# Reading a nanobody interface on ribonuclease VapC

A lone phenylalanine stands out at this site on ribonuclease VapC from Alphaproteobacteria. It is the only aromatic residue there, set among helical leucines and bordered by charged side chains.

The target sequence: MPICVIDTSAVFADLNEETGAEEARRWLRDAAISAVNLQEIVSKAVDKGVPAEGISELIAALRLDVRPLDHNLALTAGLMRDATKRVGLSHGDRACLALAKKLDLPAVTADRAWAEIAEAIGVEVVLIR

The starting binder, a nanobody: QVQLVESGGGVVQPGRSLRLSCAASGFTFSAVKQGWYRQAPGKQRELVASIQIFSGEINYADSVKGRFTISRDNSKNTMYLQMNSLKPEDTAVYYCAKVVYSRAGRERYWGQGTQVTVSS

Predicted starting complex, target first:
Amino acid sequence: MPICVIDTSAVFADLNEETGAEEARRWLRDAAISAVNLQEIVSKAVDKGVPAEGISELIAALRLDVRPLDHNLALTAGLMRDATKRVGLSHGDRACLALAKKLDLPAVTADRAWAEIAEAIGVEVVLIR
Amino acid sequence: QVQLVESGGGVVQPGRSLRLSCAASGFTFSAVKQGWYRQAPGKQRELVASIQIFSGEINYADSVKGRFTISRDNSKNTMYLQMNSLKPEDTAVYYCAKVVYSRAGRERYWGQGTQVTVSS
């Protein structure tokens, strides 16, 4: 059972050895992730020239519990627009937060802006840095 | 098994250039960091240049900044080190390295090395 929902920025903090990488790595052990955030990770790897086989190996190594963005999650994420618009969150950010809300789990991120809107959307936010 | 093979070393006069290549096979598909290291006789192996694959962050040793350039060819799974304005102090065995993200964690793989000798 996952203990958190992890955001793309936290995954890359681990992969890039950024500040907070050790904490991100600990959360990754038991993390769920939205399929939208998985797509974002894969897209960035493509942009960096990682071949498809390498991307598949990387994703397998992360061992993330990937969850679909179903009808109800899409509505939940979309309804977060007003509370999150001013801090510039993306579609993927809202998909992560909607999943965290559905699962009643903390959302783990490197983006400090999420802390500003956590109360408004009823999701616990954990900053890795 | 990850296999890294360096090429492009040789003997050159000071002020000349060399381009090193690192060809990889096996588990190269999950690399997250790549780099070049060198070891001069009687000295410890030292970082020359590295790149974090996803962030694109590049780091150079102070002694080579402005003279050496690390790069990757995305289509060939090959890493390069362009070495310009070579000095006798650059004489060393040059090793490429890759850090692979696997189920066991981060694993570093080394090539066997290629000799670079800069002498008048």
């Amino acid at each position: 059972m996952p203990i958190c929902v992890i955001d793309t920025s936290a995954v890359f903090a681990d992969l890039n050895e950024e500040t907070g990488a050790e904490e991100a790595r600990r959360w990754l052990r038991d993390a769920a992730i939205s399929a939208v955030n998985l797509q974002e990770i894969v897209s960035k790897a493509v942009d960096k020239g990682v071949p498809a086989e390498g991307i598949s190996e990387l994703i397998a190594a992360l061992r993330l519990d990937v969850r679909p963005l179903d009808h109800n999650l899409a509505l939940t994420a979309g309804l977060m627009r007003d509370a999150t618009k001013r801090v510039g969150l993306s579609h993927g950010d809202r998909a992560c937060l909607a999943l965290a809300k559905k699962l009643d789990l903390p959302a783990v991120t490197a983006d400090r802006a999420w802390a500003e809107i956590a109360e408004a959307i009823g999701v616990e936010v954990v900053l890795i840095r | 098994q990850v296999q890294l093979v360096e090429s492009g070393g040789g003997v050159v006069q000071p002020g000349r250039s060399l381009r090193l290549s690192c060809a990889a096979s096996g588990f190269t598909f999950s690399a997250v960091k790549q780099g070049w290291y060198r070891q001069a006789p009687g000295k410890q192996r030292e970082l020359v240049a590295s790149i974090q694959i996803f962030s694109g962050e590049i780091n150079y040793a102070d002694s080579v900044k402005g003279r050496f350039t690390i790069s990757r060819d995305n289509s060939k799974n090959t890493m390069y080190l362009q070495m310009n304005s070579l000095k006798p102090e650059d004489t060393a065995v040059y090793y490429c390295a890759k850090v692979v993200y696997s189920r066991a964690g981060r694993e570093r793989y080394w090539g066997q090395g290629t000799q670079v000798t800069v002498s008048s």

All structures and outcomes here are predictions, with no experiment behind them. Numbering runs sequentially along each chain, without an antibody scheme. Each round edits the template, meaning the best design so far, and is compared with it.

At the start, binder F54 in CDR2 lies against target F12, L15, A45 and L58, while binder Y101 in CDR3 covers target L15, L58, A61 and L62. Binder K33 and R106 form salt bridges with target E17 and D14, respectively.

## The loops around the leucine patch

Round 1. Under G56Q, Y101N and R103A, predicted affinity goes down sharply, and no reliable complex emerges. In the template, binder G56 grazes target K48, binder R103 sits against the like-charged target R63, and binder Y101 hydrogen-bonds to target D14. Asparagine would cover the leucines poorly, though the three edits cannot be separated.

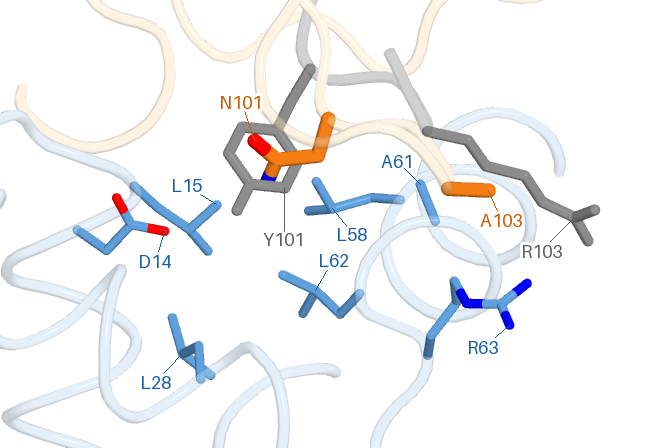
Y101N and R103A beside target D14, L15, L58 and R63, with old side chains gray, new ones orange and target residues blue. The close-ups each come from a single predicted structure, whose polar contacts are dashed; the text counts only contacts that most of the models share.

Round 2. F29H with I53D may render the binder far less potent than the template, by prediction. Binder F29 in CDR1 rests on target P51, E53 and G54, and binder I53 skims target K48. The variant has no trustworthy placement, so offering that lysine an acidic partner brings no visible reward in this pairing.

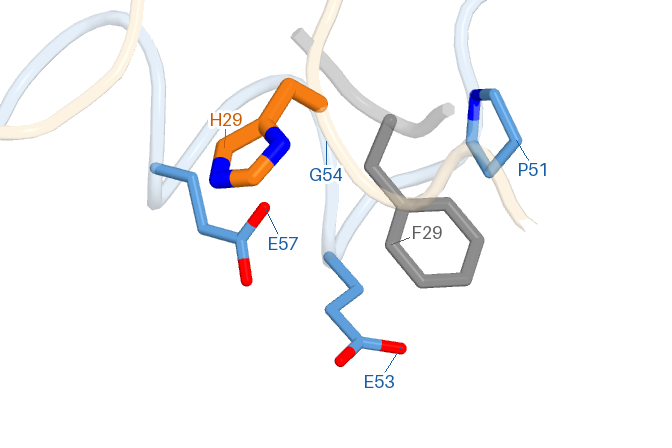
F29H beside target P51, E53, G54 and E57.

Round 3. The binder bearing I53W and S55Q is predicted to underperform the template badly. Binder S55 nestles against target N16 with a backbone hydrogen bond. Larger side chains may crowd this CDR2 turn, but there is no dependable structure to confirm it.

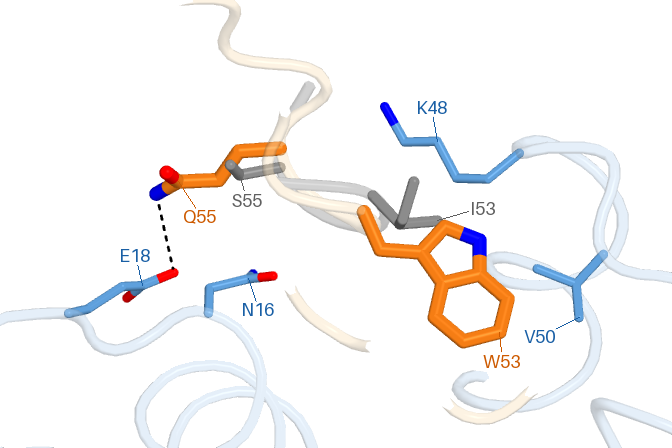
S55Q and I53W beside target N16, K48 and V50.

Round 4. Summary for G56P and R103G: a predicted setback. Glycine removes the repulsion with target R63, but also most of that contact. Proline makes no lasting contact, and CDR2 rearranges: binder I53 and F54 gain contacts, while binder S55 leaves target N16 and binder Q52 loses its hydrogen bond to target E17. A proline-stiffened turn could explain the shift.

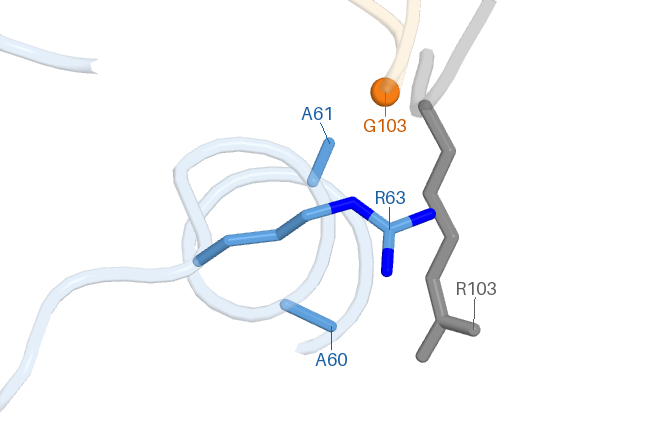
R103G beside target A60, A61 and R63.

Round 5. Under Q52N and G56K, computed affinity falls steeply, and the binding mode becomes uncertain. Binder Q52 touches target N16 and hydrogen-bonds to target E17, which the shorter asparagine may not reach. The new lysine could also repel target K48.

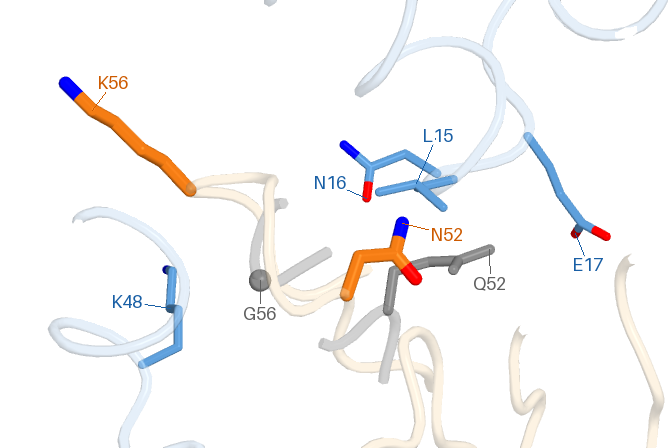
Q52N and G56K beside target N16, E17 and K48.

Round 6. K33H with F54I is expected to leave the binder much less potent, with no settled position on the target. Histidine, short and mostly neutral, is unlikely to keep the salt bridge to target E17. Isoleucine lacks the broad ring that meets target F12 and its neighbours. Either loss could be responsible.

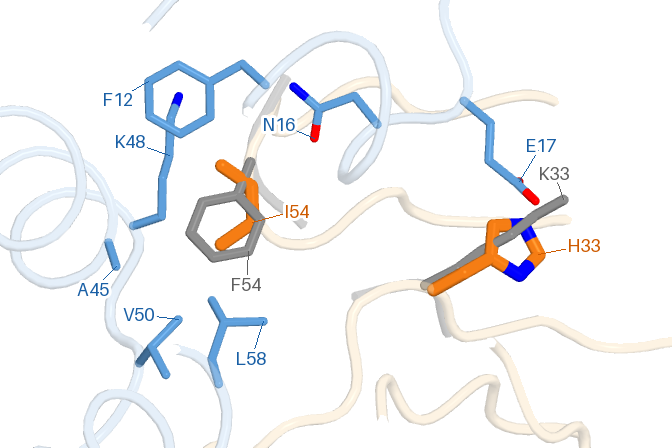
F54I and K33H beside target F12, E17, A45 and L58.

## CDR1 and the tip of CDR3

Round 7. The binder bearing S30A and A104E outperforms the template in the prediction, and both edits carry forward. Binder S30 only brushes target G54, E57 and L58, whereas alanine settles onto L58, a sensible match of nonpolar surfaces. Binder position 104 has no persistent contact before or after, so the contacts do not explain any share it has in the gain.

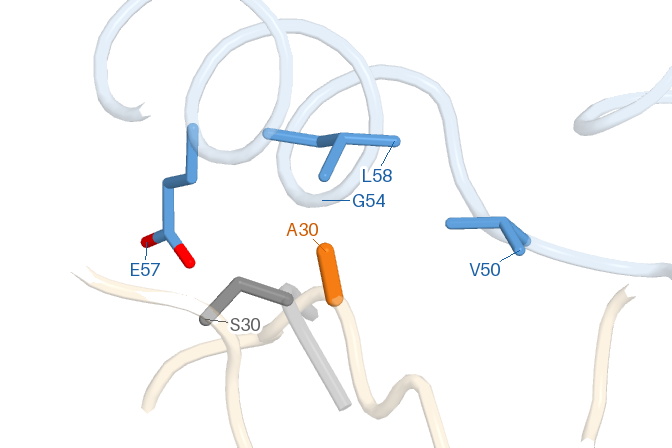
S30A beside target G54, E57 and L58.

Round 8. Summary for F29S and Y101V: a setback in modelled binding. Binder position 29 now only skims target G54 and E57, with either side chain. Valine at 101 keeps target L58 but gives up target L15, A61, L62 and the hydrogen bond to D14, making it the likelier cause.

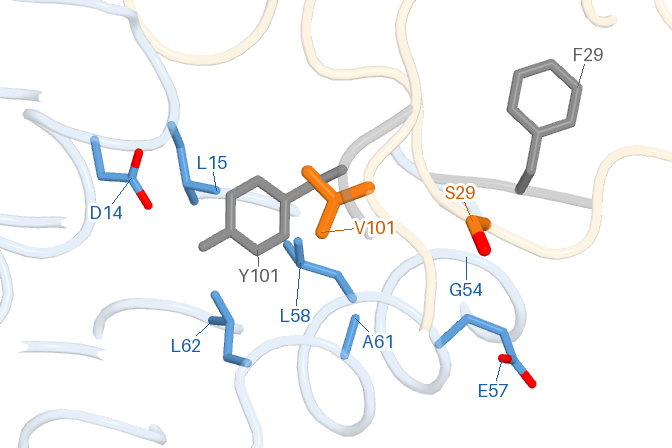
Y101V and F29S beside target D14, L15, E57 and L58.

Round 9. Under S102T and R103Y, predicted affinity goes up, and both join the template. Binder position 102 moves from a glancing touch on target A61 to a backbone hydrogen bond with target R25. Binder Y103 lies against target R29 and R63, with backbone hydrogen bonds to target R25 and R29. A neutral ring plausibly suits these arginines because it offers surface without repulsion.

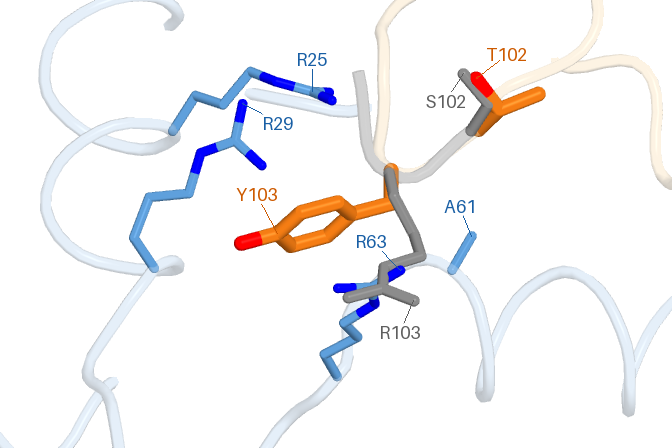
R103Y and S102T beside target R25, R29 and R63.

## The CDR2 turn and its CDR3 neighbours

Round 10. I53W, G56Y and T102Y may render the binder far less potent, as modelled, and yield no credible complex. Binder I53 and G56 lie at the fringe, by target K48, and binder T102 makes the backbone bond to target R25. These positions may lack room for such bulky rings.

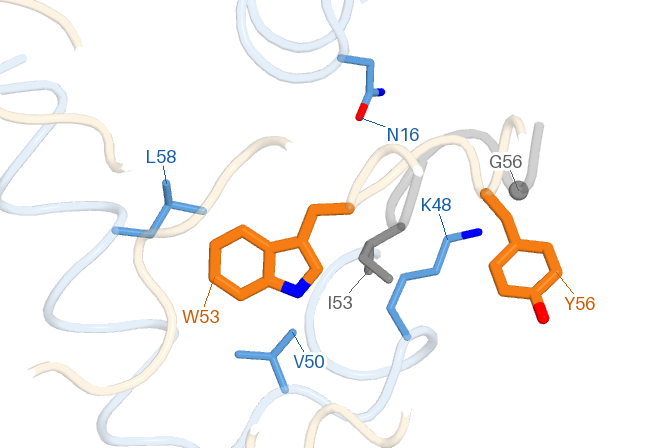
I53W and G56Y beside target N16, K48 and V50.

Round 11. The binder bearing F29S, F54Y and Y101R is predicted to outperform the template and replaces it. Binder Y54 keeps target F12, L15, A45 and L58, exchanging K44 for V50. Binder R101 lets go of target L15 and R25, but retains L58 and L62 and forms a salt bridge with target D14, as binder R106 loses its own. Binder S29 loosens the contact with target E57, and binder S55 gains a backbone bond to target K48. Arginine probably fits by pairing a hydrocarbon stem with a charged tip, though no edit is tested alone.

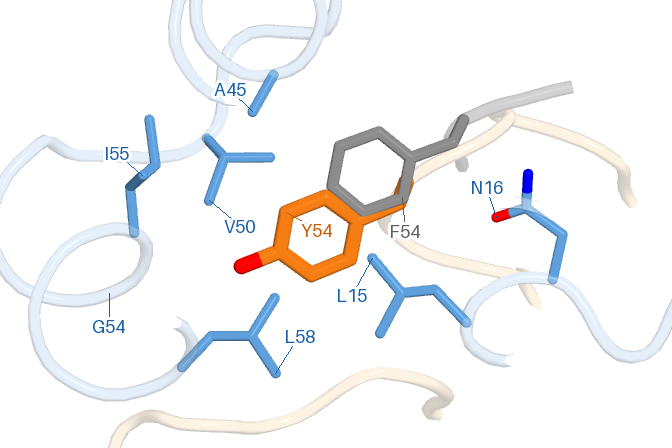
F54Y beside target L15, A45, V50 and L58.

Round 12. Summary for S55K and E104L: a computed setback. Lysine preserves the serine's backbone bonds to target N16 and K48, although it brings positive charge near the latter. Binder E104 by now forms a salt bridge with target R29, where leucine manages only a backbone hydrogen bond. The lost charge pair is a plausible cost.

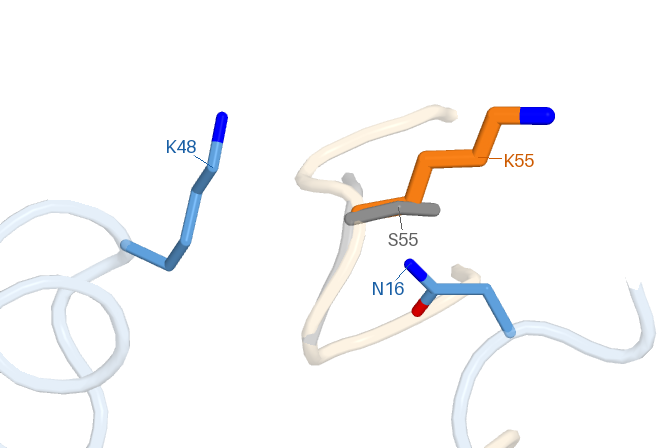
S55K beside target N16 and K48.

Round 13. Under Y54K and E104S, expected affinity drops heavily, and the binder cannot be placed with confidence. Lysine would put a charge against the nonpolar surface around target F12, while serine cannot supply the salt bridge to target R29.

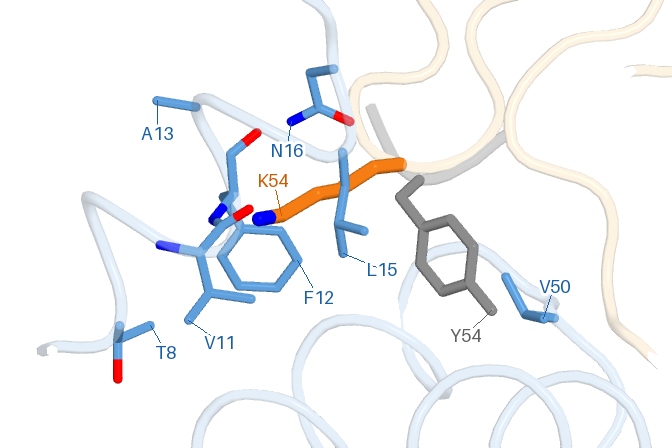
Y54K, laid onto the template's pose, beside target F12, L15 and V50.

## Around target D14, N16 and E17

Round 14. K33R, R101N and R106L are predicted to make the binder far less potent, leaving no convincing arrangement. Arginine at 33 keeps the charge facing target E17. The other edits strip the positive groups from around target D14: binder R101 pairs with its side chain, and binder R106 hydrogen-bonds to the target backbone at D14 and L15. That seems the larger disruption.

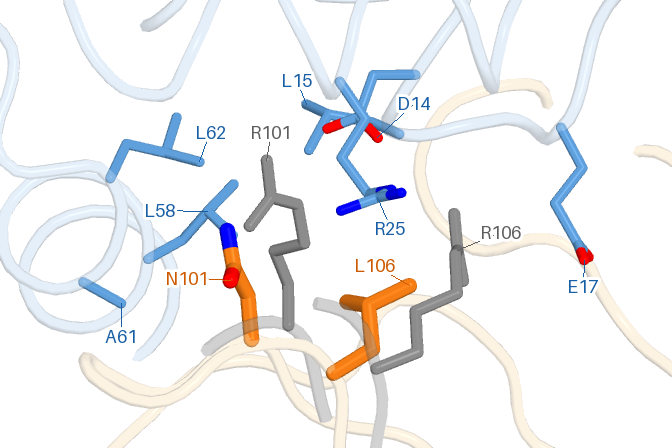
R101N and R106L, laid onto the template's pose, beside target D14, L15 and E17.

Round 15. The binder bearing I53L, S55F and R106K falls far short of the template in predicted binding, and its placement is unresolved. Binder I53 only grazes target K48 and V50. Phenylalanine may crowd target N16, and lysine, despite its charge, may not reproduce arginine's bonds to the target backbone.

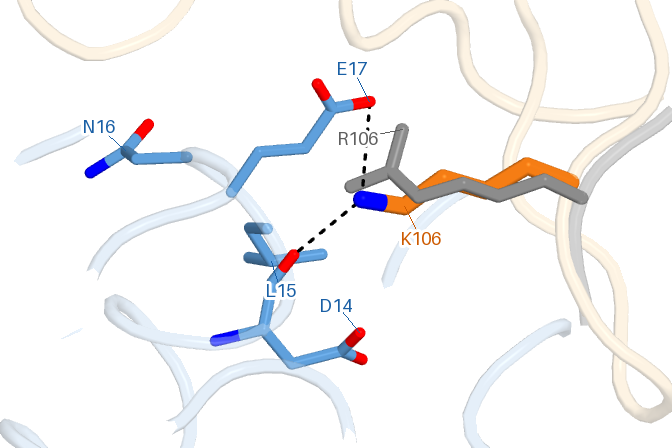
R106K beside target D14, L15, N16 and E17.

Round 16. Summary for V32T and Q52L: a neutral change in the prediction, so the template stays. Binder position 32 remains at the edge of target L15 and L58. Leucine at 52 lies against target N16 and E17 without glutamine's hydrogen bond. Meanwhile, binder R106 trades contacts at target L15 and E17 for salt bridges to target D14 and E22, which may compensate.

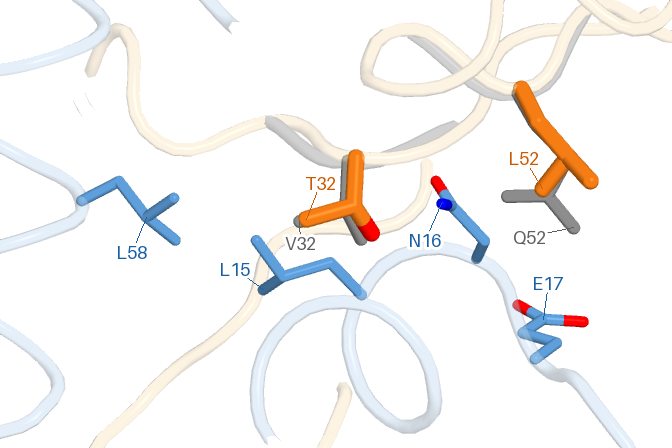
Q52L and V32T beside target L15, N16, E17 and L58.

Round 17. Under Q34M, R101Y and E104A, modelled affinity goes down. Binder position 34 has no stable target contact either way. Tyrosine spreads more widely than arginine and hydrogen-bonds to target D14 and R25, but the salt bridges from binder 101 and 104 disappear. Binder R106 pairs with target D14 instead, while binder Y54 loses target L15. The broader coverage apparently does not offset these losses.

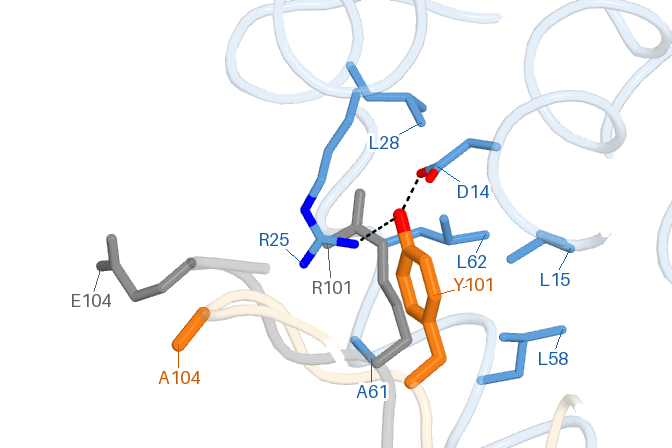
R101Y and E104A beside target D14, R25, L58 and L62.

Round 18. I53D, R101Q and T102V may render the binder much less potent, according to a prediction that finds no reliable fit. Glutamine cannot form the salt bridge to target D14, and aspartate puts charge near target V50 as well as K48. Binder T102 now only brushes target A61, so the contacts say little about valine.

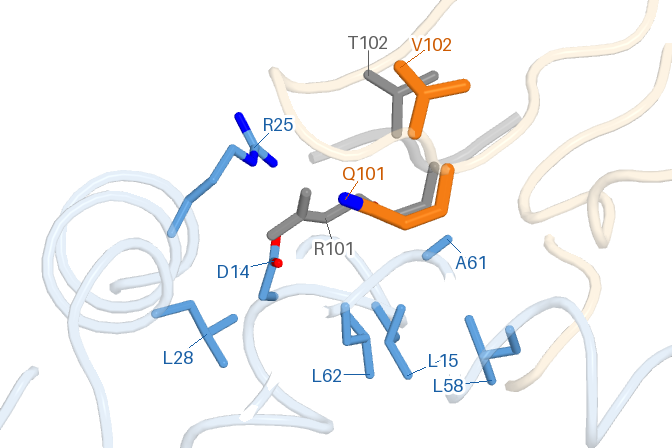
R101Q and T102V beside target D14, L58, A61 and L62.

## The whole interface

The best design is the template from round 11, carrying F29S, S30A, F54Y, Y101R, S102T, R103Y and A104E. Its interface is confidently modelled, and it is predicted to bind far better than the start.

Its sequence: QVQLVESGGGVVQPGRSLRLSCAASGFTSAAVKQGWYRQAPGKQRELVASIQIYSGEINYADSVKGRFTISRDNSKNTMYLQMNSLKPEDTAVYYCAKVVRTYEGRERYWGQGTQVTVSS

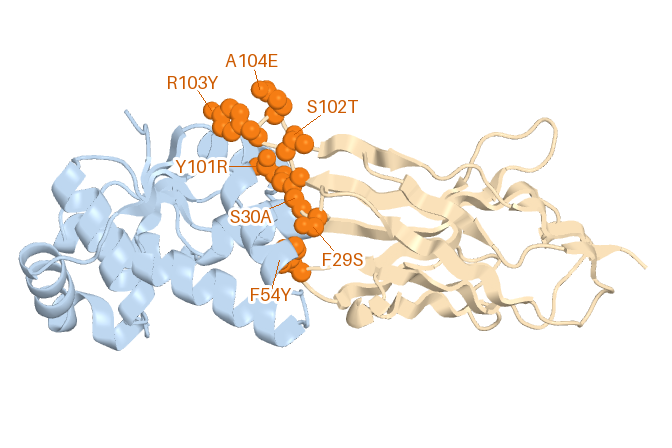
The final complex, with the target pale blue, the binder pale orange and side chains that differ from the start as orange spheres.

Because every round combines edits, preferences at single positions remain inferences. At the centre, the predictions favor an aromatic ring at binder 54 against target F12, and a small nonpolar residue at binder 30 on target L58. Binder 101 does best with a long side chain that reaches both the leucines and target D14, with arginine in the best design and tyrosine also workable.

Around that centre, they favor complementary charge: binder K33 and R106 toward the target's acidic D14 to E17 stretch, and a neutral aromatic at binder 103 with an acid at 104 toward the target's arginines. Binder 52 appears to accept glutamine or leucine. The predictions disfavor designs that remove the ring at 54, shorten 101, drop the acid at 104, replace K33 or R106, or add bulk, charge or proline around binder I53, S55 and G56.